The starting design is a 65-residue helical minibinder that lays its first helix across its target, an ADF-H domain-containing protein from a flowering plant.

Target sequence: MAMAFKMATASMWVTDECKNSFMEMKWKKVHRYIVFKIDERSQMLTVDKVGGAGECYGDLAAALPEDGCRYAVFDFDFITVDNCRKSKIFFIAWAPSGSRIRDKILYATSKDGLRKALDGIHYELQATDPTEMGFDVIKDRVK

Starting design: QLEYELEMKKENLSNLKFLRRFWIRKIAETDSSEKKAKYKRQLAEKIAEIAQTEREIAELEAALQ

A model of the two together, with the target as the first chain:
């Protein structure tokens, strides 16, 4: 029950859609990214957009609004120097300067709940504009 | 290996083109000449990176022929 302390004070429910879409990304490799959104009225974390296997990181960047907060995950596949194919999952907390302060606080306080519901995230980025989540930032982390 | 490099360059190119549009918007939105000059340097950098990445892609595609 110690970890249930968060549940007694947490304001957001992580939907099965969020968990199931993430597991499909991890296990089936059918999603390149997933964008999550908080529905304030229902106090639920929901899926805003799912990126297909043919989409790229630039499509994820384009899916993030300039005036609203989101969370996102991106499945980055790469080949190591010893020729092994690996995958690392990035979590992105998107909080642009054009978003409302209330939204920024809500997303900051809800982040850990989503992170704990999504097992297997390797890296986290906080971004307030697209330059803080450039593809070069992603590549540099896995080196 | 060359195919992997090509894929990574194409991913990077897509992101660079999005960043070019971002800097164009920032320049249009900004009234400050000091900030505008800073943003124009960033835009020029992205334009150069795009051109270089496009050349590298062409070289890799020729090598994979």
């Amino acid at each position: 029950m110690a970890m249930a302390f968060k549940m007694a004070t947490a304001s957001m429910w992580v939907t099965d859609e969020c968990k199931n879409s993430f597991m499909e990304m991890k296990w089936k490799k059918v999603h390149r990214y997933i964008v999550f959104k908080i529905d304030e009225r229902s106090q639920m974390l929901t899926v805003d957009k799912v990126g297909g296997a043919g989409e790229c990181y630039g499509d994820l960047a384009a899916a993030l609004p300039e005036d609203g907060c989101r969370y996102a995950v991106f499945d980055f596949d790469f080949i190591t120097v010893d020729n092994c194919r690996k995958s690392k999952i990035f979590f992105i907390a998107w909080a642009p300067s054009g978003s409302r302060i209330r939204d920024k606080i809500l997303y900051a306080t809800s982040k850990d709940g989503l992170r704990k519901a999504l097992d297997g995230i390797h890296y986290e980025l906080q971004a307030t504009d697209p330059t803080e989540m450039g593809f070069d930032v992603i590549k540099d982390r896995v080196k | 290996q060359l195919e992997y490099e090509l894929e990574m360059k194409k991913e990077n190119l897509s992101n660079l083109k999005f960043l070019r549009r971002f800097w164009i918007r920032k320049i249009a939105e900004t009234d400050s000449s000091e900030k505008k000059a800073k943003y124009k340097r960033q835009l020029a950098e992205k334009i150069a990176e795009i051109a270089q990445t496009e050349r590298e892609i062409a070289e890799l595609e020729a090598a994979l022929q």

Near the beginning of that helix, binder Y4 rests on target F78 and I79. In the middle, binder E11 pairs with target R32, while binder N15, F18 and F22 line a largely nonpolar surface that includes target A61, P130 and F135. Farther along, binder R25 and E29 face target E66.

All structures and binding effects described here are computed, and none has been measured. Each variant is built on, and compared with, the best design so far, called the incumbent.

## Variant 1

Q: Binder W23 leans on target T131. What does W23->Y do?

A: The change is predicted to be tolerated, without displacing the incumbent. Y23 only grazes target T131, and binder L19 loses touch with it, suggesting that these contacts contribute little.

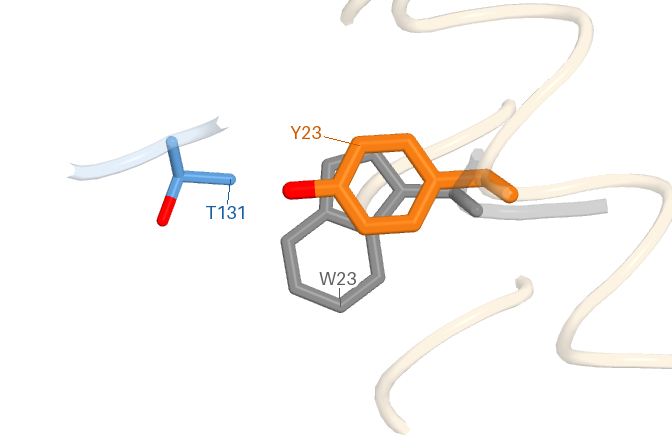
W23->Y beside target T131, with the old side chain gray, the new one orange and target residues blue. Each close-up shows one of several predicted models, with close polar atoms joined by dashes; the text goes by what most predictions agree on, which may be fewer bonds.

## Variant 2

Q: Binder F22 covers target D129, P130 and T131. How does F22->R fare?

A: It is expected to reduce affinity and is dropped. R22 still touches target P130 and forms salt bridges with E66 and D129, but binder N15 and L19 each lose some packing. Exposed charge pairs may not repay the loss of a ring lying against proline.

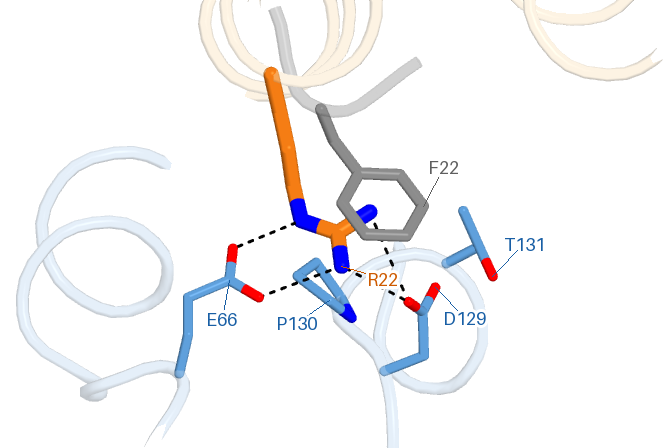
F22->R with target E66, D129, P130 and T131.

## Variant 3

Q: Binder F18 sits against target A61, A62 and P130. What follows from F18->V?

A: The modelled interaction gets stronger, and this becomes the incumbent. V18 keeps those neighbors and adds target G58. A compact side chain probably fits more closely against this glycine and alanine surface.

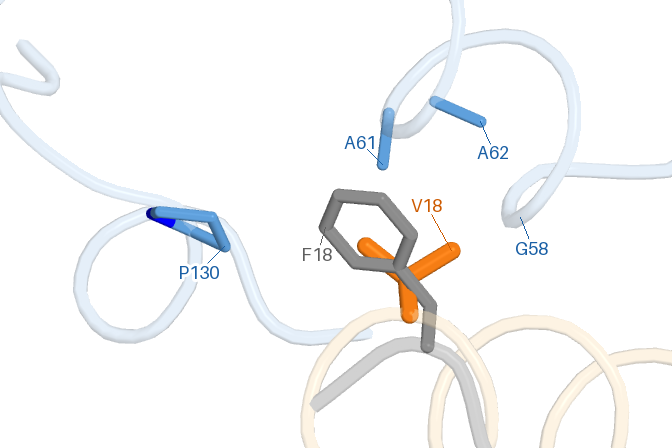
F18->V with target G58, A61, A62 and P130.

## Variant 4

Q: Binder N15 touches target Y57, G134 and F135, hydrogen-bonding to the F135 backbone, while binder V18 meets target G58, A61, A62 and P130. What about N15->V + V18->Y?

A: The pair is computed to be unfavorable and is set aside. V15 retains only target Y57, and Y18 loses target G58. The missing hydrogen bond or the renewed bulk at position 18 could be responsible.

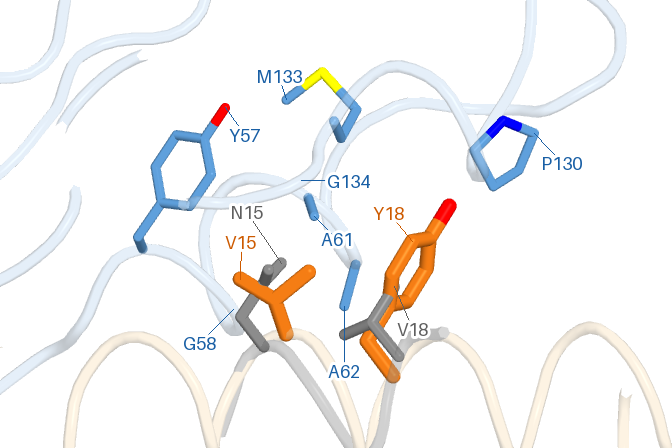
N15->V + V18->Y with target Y57, G58, A61, P130 and G134.

## Variant 5

Q: Binder N15 bonds to the backbone of target F135, and binder E29 lies near the like-charged target E66. How does N15->F + E29->R compare?

A: This variant is expected to be a stronger binder, and both changes carry forward. F15 trades the hydrogen bond for packing across target Y57, G58, A61, P130, M133, G134 and F135. R29 forms a salt bridge with target E66. Broader packing and relieved repulsion may both contribute.

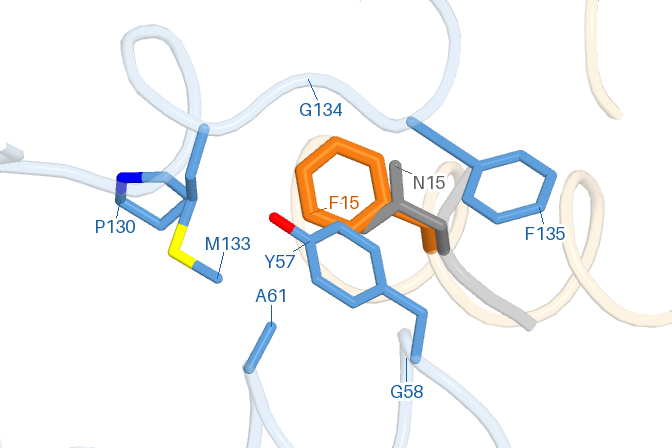
N15->F with target Y57, G58, A61, P130, M133 and F135.

## Variant 6

Q: Binder E11 forms a salt bridge with target R32 and touches C56 and F135, while binder V18 nestles by target G58 and A61. What comes of E11->Q + V18->H?

A: The combination is predicted to be severely damaging, so the incumbent stays. Q11 bonds to the backbone of target Y57 but cannot form the salt bridge, and H18 loses target G58. Lost charge and added bulk are both plausible causes.

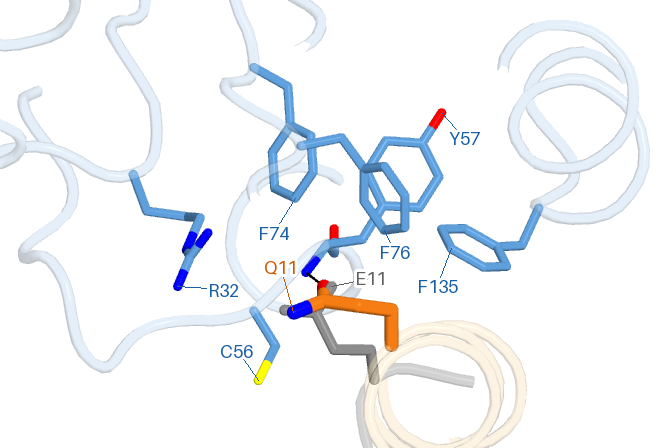
E11->Q with target R32, C56, Y57 and F135.

## Variant 7

Q: Binder E7 just brushes target R85, and binder K38, on the second helix, has no lasting target contact. What does E7->R + K38->E do?

A: Predicted affinity is about the same, and neither change is kept. R7 hydrogen-bonds to the backbone of target D77 but approaches the positive target R32, effects that may offset each other. Binder E38 stays clear of the target.

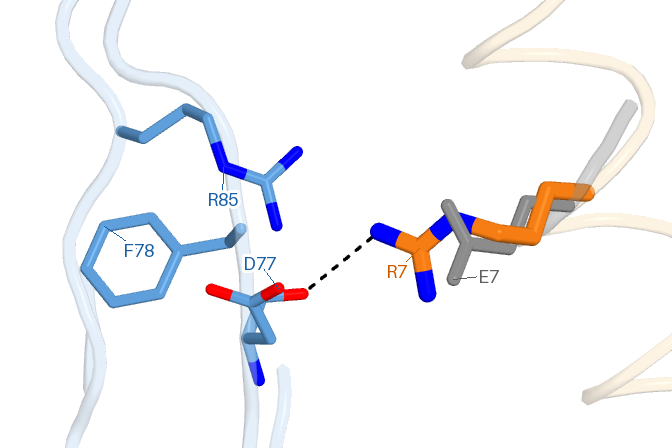
E7->R with target D77, F78 and R85.

## Variant 8

Q: Binder E11 pairs with target R32 beside C56 and F135. What happens with E11->I alone?

A: The modelled interaction gets much weaker, and E11 is retained. I11 touches only target Y57, and binder Y4 loses its hold on target I79. Nonpolar packing apparently cannot replace the charge pair, which may also steady the beginning of the helix.

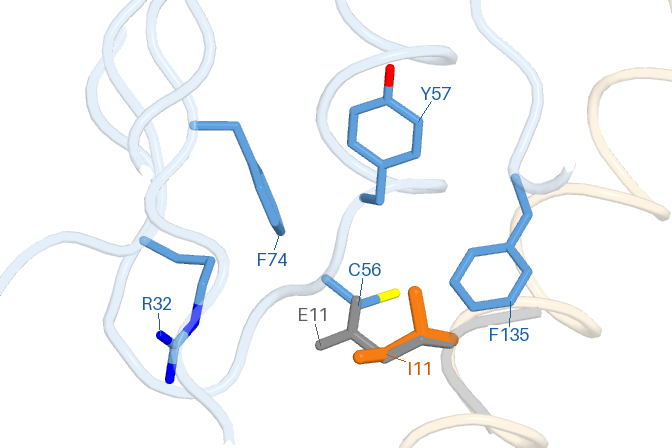
E11->I with target R32, C56, Y57 and F135.

## Variant 9

Q: Binder S14 skims target C56, G58 and D59, a turn away from binder E11 and its bridge to target R32. How does E11->R + S14->Y fare?

A: It is expected to reduce affinity sharply and is discarded. Y14 now packs against those neighbors and hydrogen-bonds to target D59, but R11 puts a positive charge beside target R32. Turning attraction into repulsion probably outweighs any added packing.

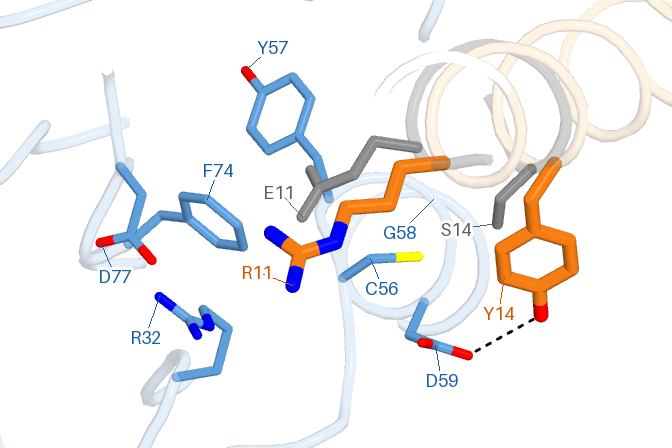
E11->R + S14->Y with target R32, C56, G58 and D59.

## Variant 10

Q: Binder Y4 lies on target F78 and I79 and bonds to the I79 backbone, while binder E11 engages target R32. What about Y4->F + E11->K?

A: The pair is computed to be highly unfavorable, leaving the incumbent in place. F4 touches target I79 and R85 but lacks the hydrogen-bonding hydroxyl. K11 pairs with target D77, seemingly a poor substitute for the original bridge, though both changes could share the cost.

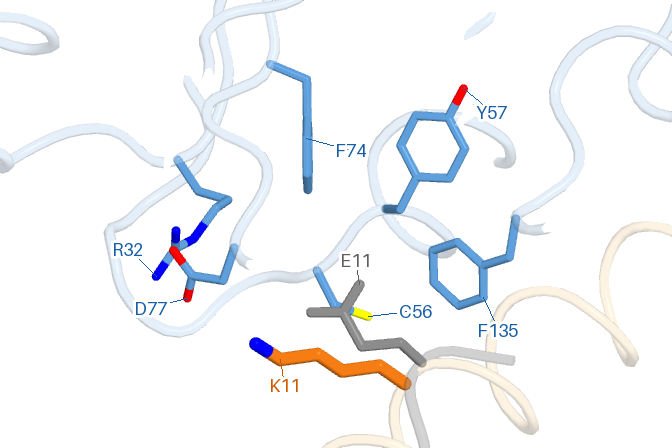
E11->K with target R32, C56, D77 and F135.

## Variant 11

Q: Binder R29 makes a salt bridge with target E66. What follows from R29->N?

A: The change is predicted to be tolerated, and the incumbent keeps R29. N29 makes no stable target contact, while binder E11 regains a bond to the backbone of target Y57. This peripheral salt bridge appears dispensable.

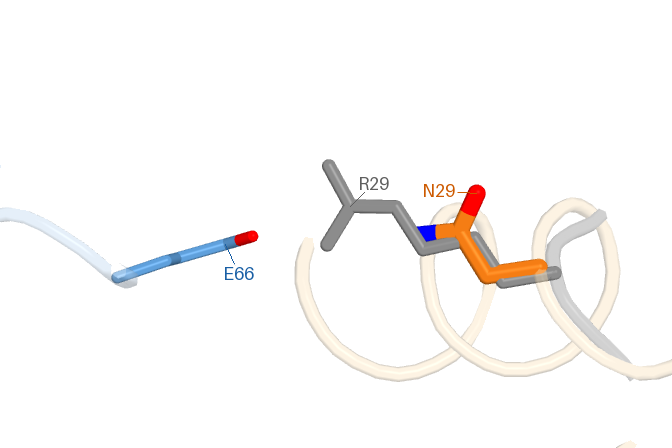
R29->N with target E66.

## Variant 12

Q: Binder Y4 holds target F78 and I79, and binder M8 touches target F76. How does Y4->R + M8->N compare?

A: The modelled interaction is about as strong as before, and the incumbent stands. R4 keeps only packing against target I79, and N8 disengages. The contacts do not explain why these losses cost so little.

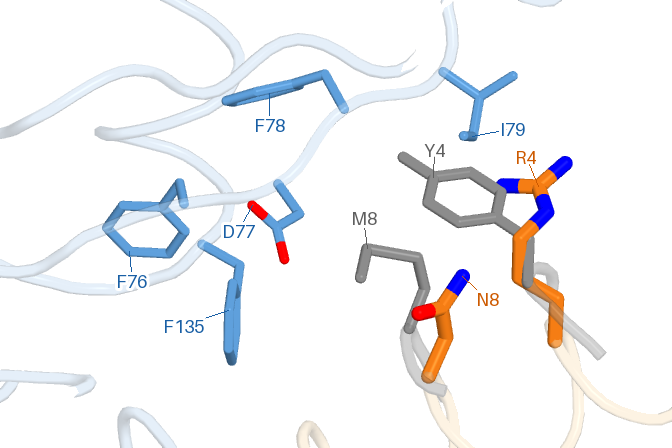
Y4->R + M8->N with target F76, F78, I79 and F135.

## Variant 13

Q: Binder M8 meets target F76, and binder F15 spans the patch around target Y57, P130 and F135. What does M8->Y + F15->Q do?

A: This variant is expected to be a much weaker binder and is dropped. Y8 hardly reaches target F135, and Q15 keeps only target Y57, G134 and F135. Glutamine offers neither the ring's coverage nor asparagine's backbone bond, a possible cause, although Y8 may also contribute.

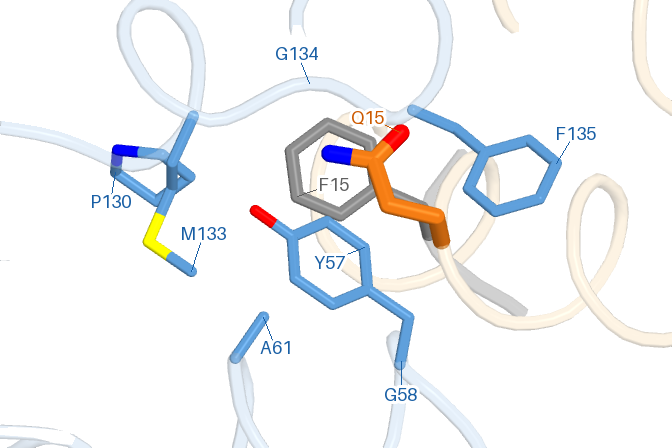
F15->Q with target Y57, A61, P130, M133 and F135.

## Variant 14

Q: Binder Q1 grazes target N83, and binder F15 covers the patch between target Y57 and F135. What comes of Q1->S + F15->N?

A: The pair is computed to be neutral and is not adopted. S1 has no steady partner. N15 packs only against target G134 and F135 but restores the F135 backbone bond, while binder E11 bonds to the backbone of target Y57. These hydrogen bonds may compensate for the lost packing.

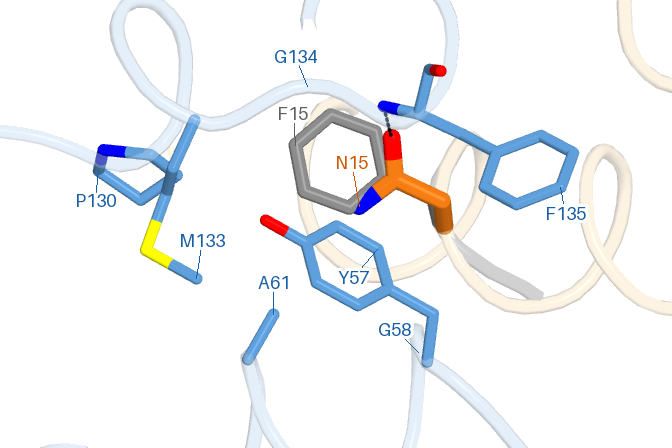
F15->N with target Y57, P130, G134 and F135.

## Variant 15

Q: Binder Y4 rests on target F78 and I79, and binder F22 on target D129, P130 and T131. How does Y4->V + F22->I fare?

A: It is predicted to be very damaging, so both rings stay. V4 scarcely reaches target I79 and R85, I22 keeps only target P130, and binder V18 and W23 also lose packing. Since position 4 accepted arginine earlier, suspicion leans toward position 22, but neither change is isolated.

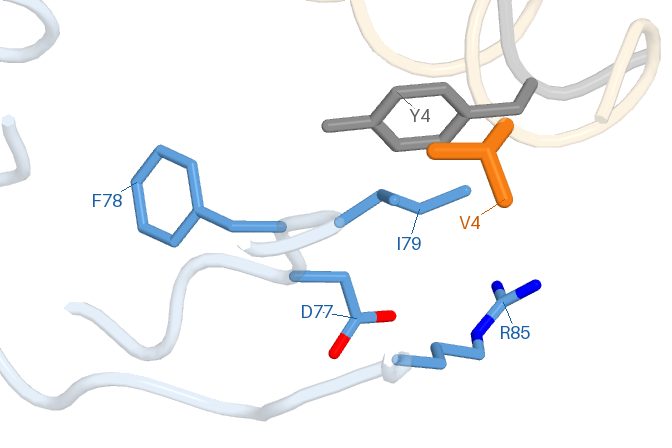
Y4->V with target D77, F78, I79 and R85.

## Variant 16

Q: Binder Q1 and E7 make glancing contact with target N83 and R85, respectively. What about Q1->N + E7->R?

A: The pair is expected to enhance affinity and gives a new incumbent. N1 brushes target I79, and R7 again bonds to the backbone of target D77, near R32. That bond may help, but E7->R + K38->E was neutral, and the contacts do not account for the difference.

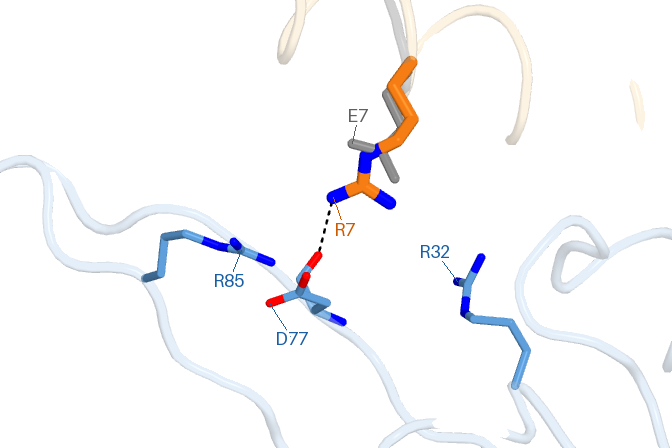
E7->R with target R32, D77 and R85.

## Variant 17

Q: Binder F22 still covers target D129, P130 and T131. What does F22->R do in this incumbent?

A: The modelled interaction gets far weaker, and F22 is kept. R22 touches target P130, pairs with E66 and bonds to the backbones of A61 and L64. However, binder F15 loses target M133 and F135, and binder V18 trades target P130 for A62. The new polar contacts seem to come at the expense of central packing.

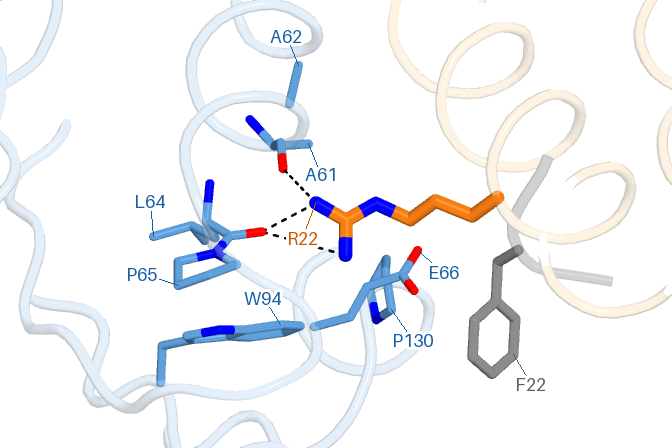
F22->R with target A61, A62, L64, E66 and P130.

## The best design

The best design overall is variant 16: NLEYELRMKKENLSFLKVLRRFWIRKIARTDSSEKKAKYKRQLAEKIAEIAQTEREIAELEAALQ

It carries Q1->N + E7->R + N15->F + F18->V + E29->R and is expected to be a much stronger binder than the starting design, with a confidently predicted interface.

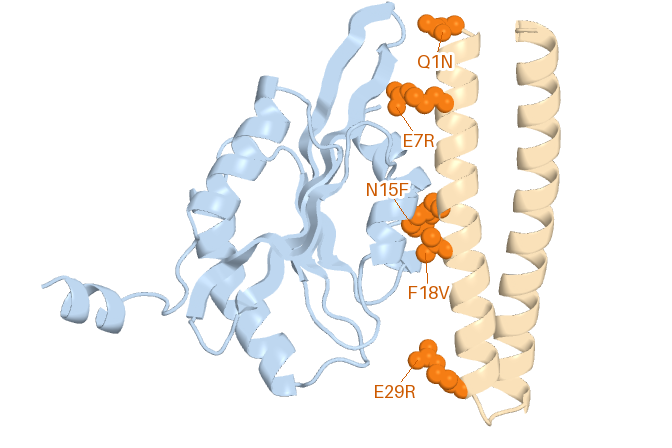
The final complex, with the target pale blue, the binder pale orange and side chains that differ from the start as orange spheres.

## What this target wants

The predictions favor a helix anchored by glutamate at binder position 11, facing target R32, and phenylalanine at position 22, over target P130. Between them, they favor a compact valine at position 18 against target G58 and A61. Binder position 15 appears to have alternative solutions: phenylalanine for broad packing, or asparagine for a bond to the backbone of target F135.

The edges look more forgiving. The best design has arginines at binder positions 7 and 29, although neither is shown to help alone, and positions 4, 8 and 23 accept some substitutions.

The predictions argue against removing or reversing the charge at position 11, replacing the ring at 22 with arginine, or putting a bulky ring at 18. Extra salt bridges are not expected to make up for disturbed packing at the center of the interface.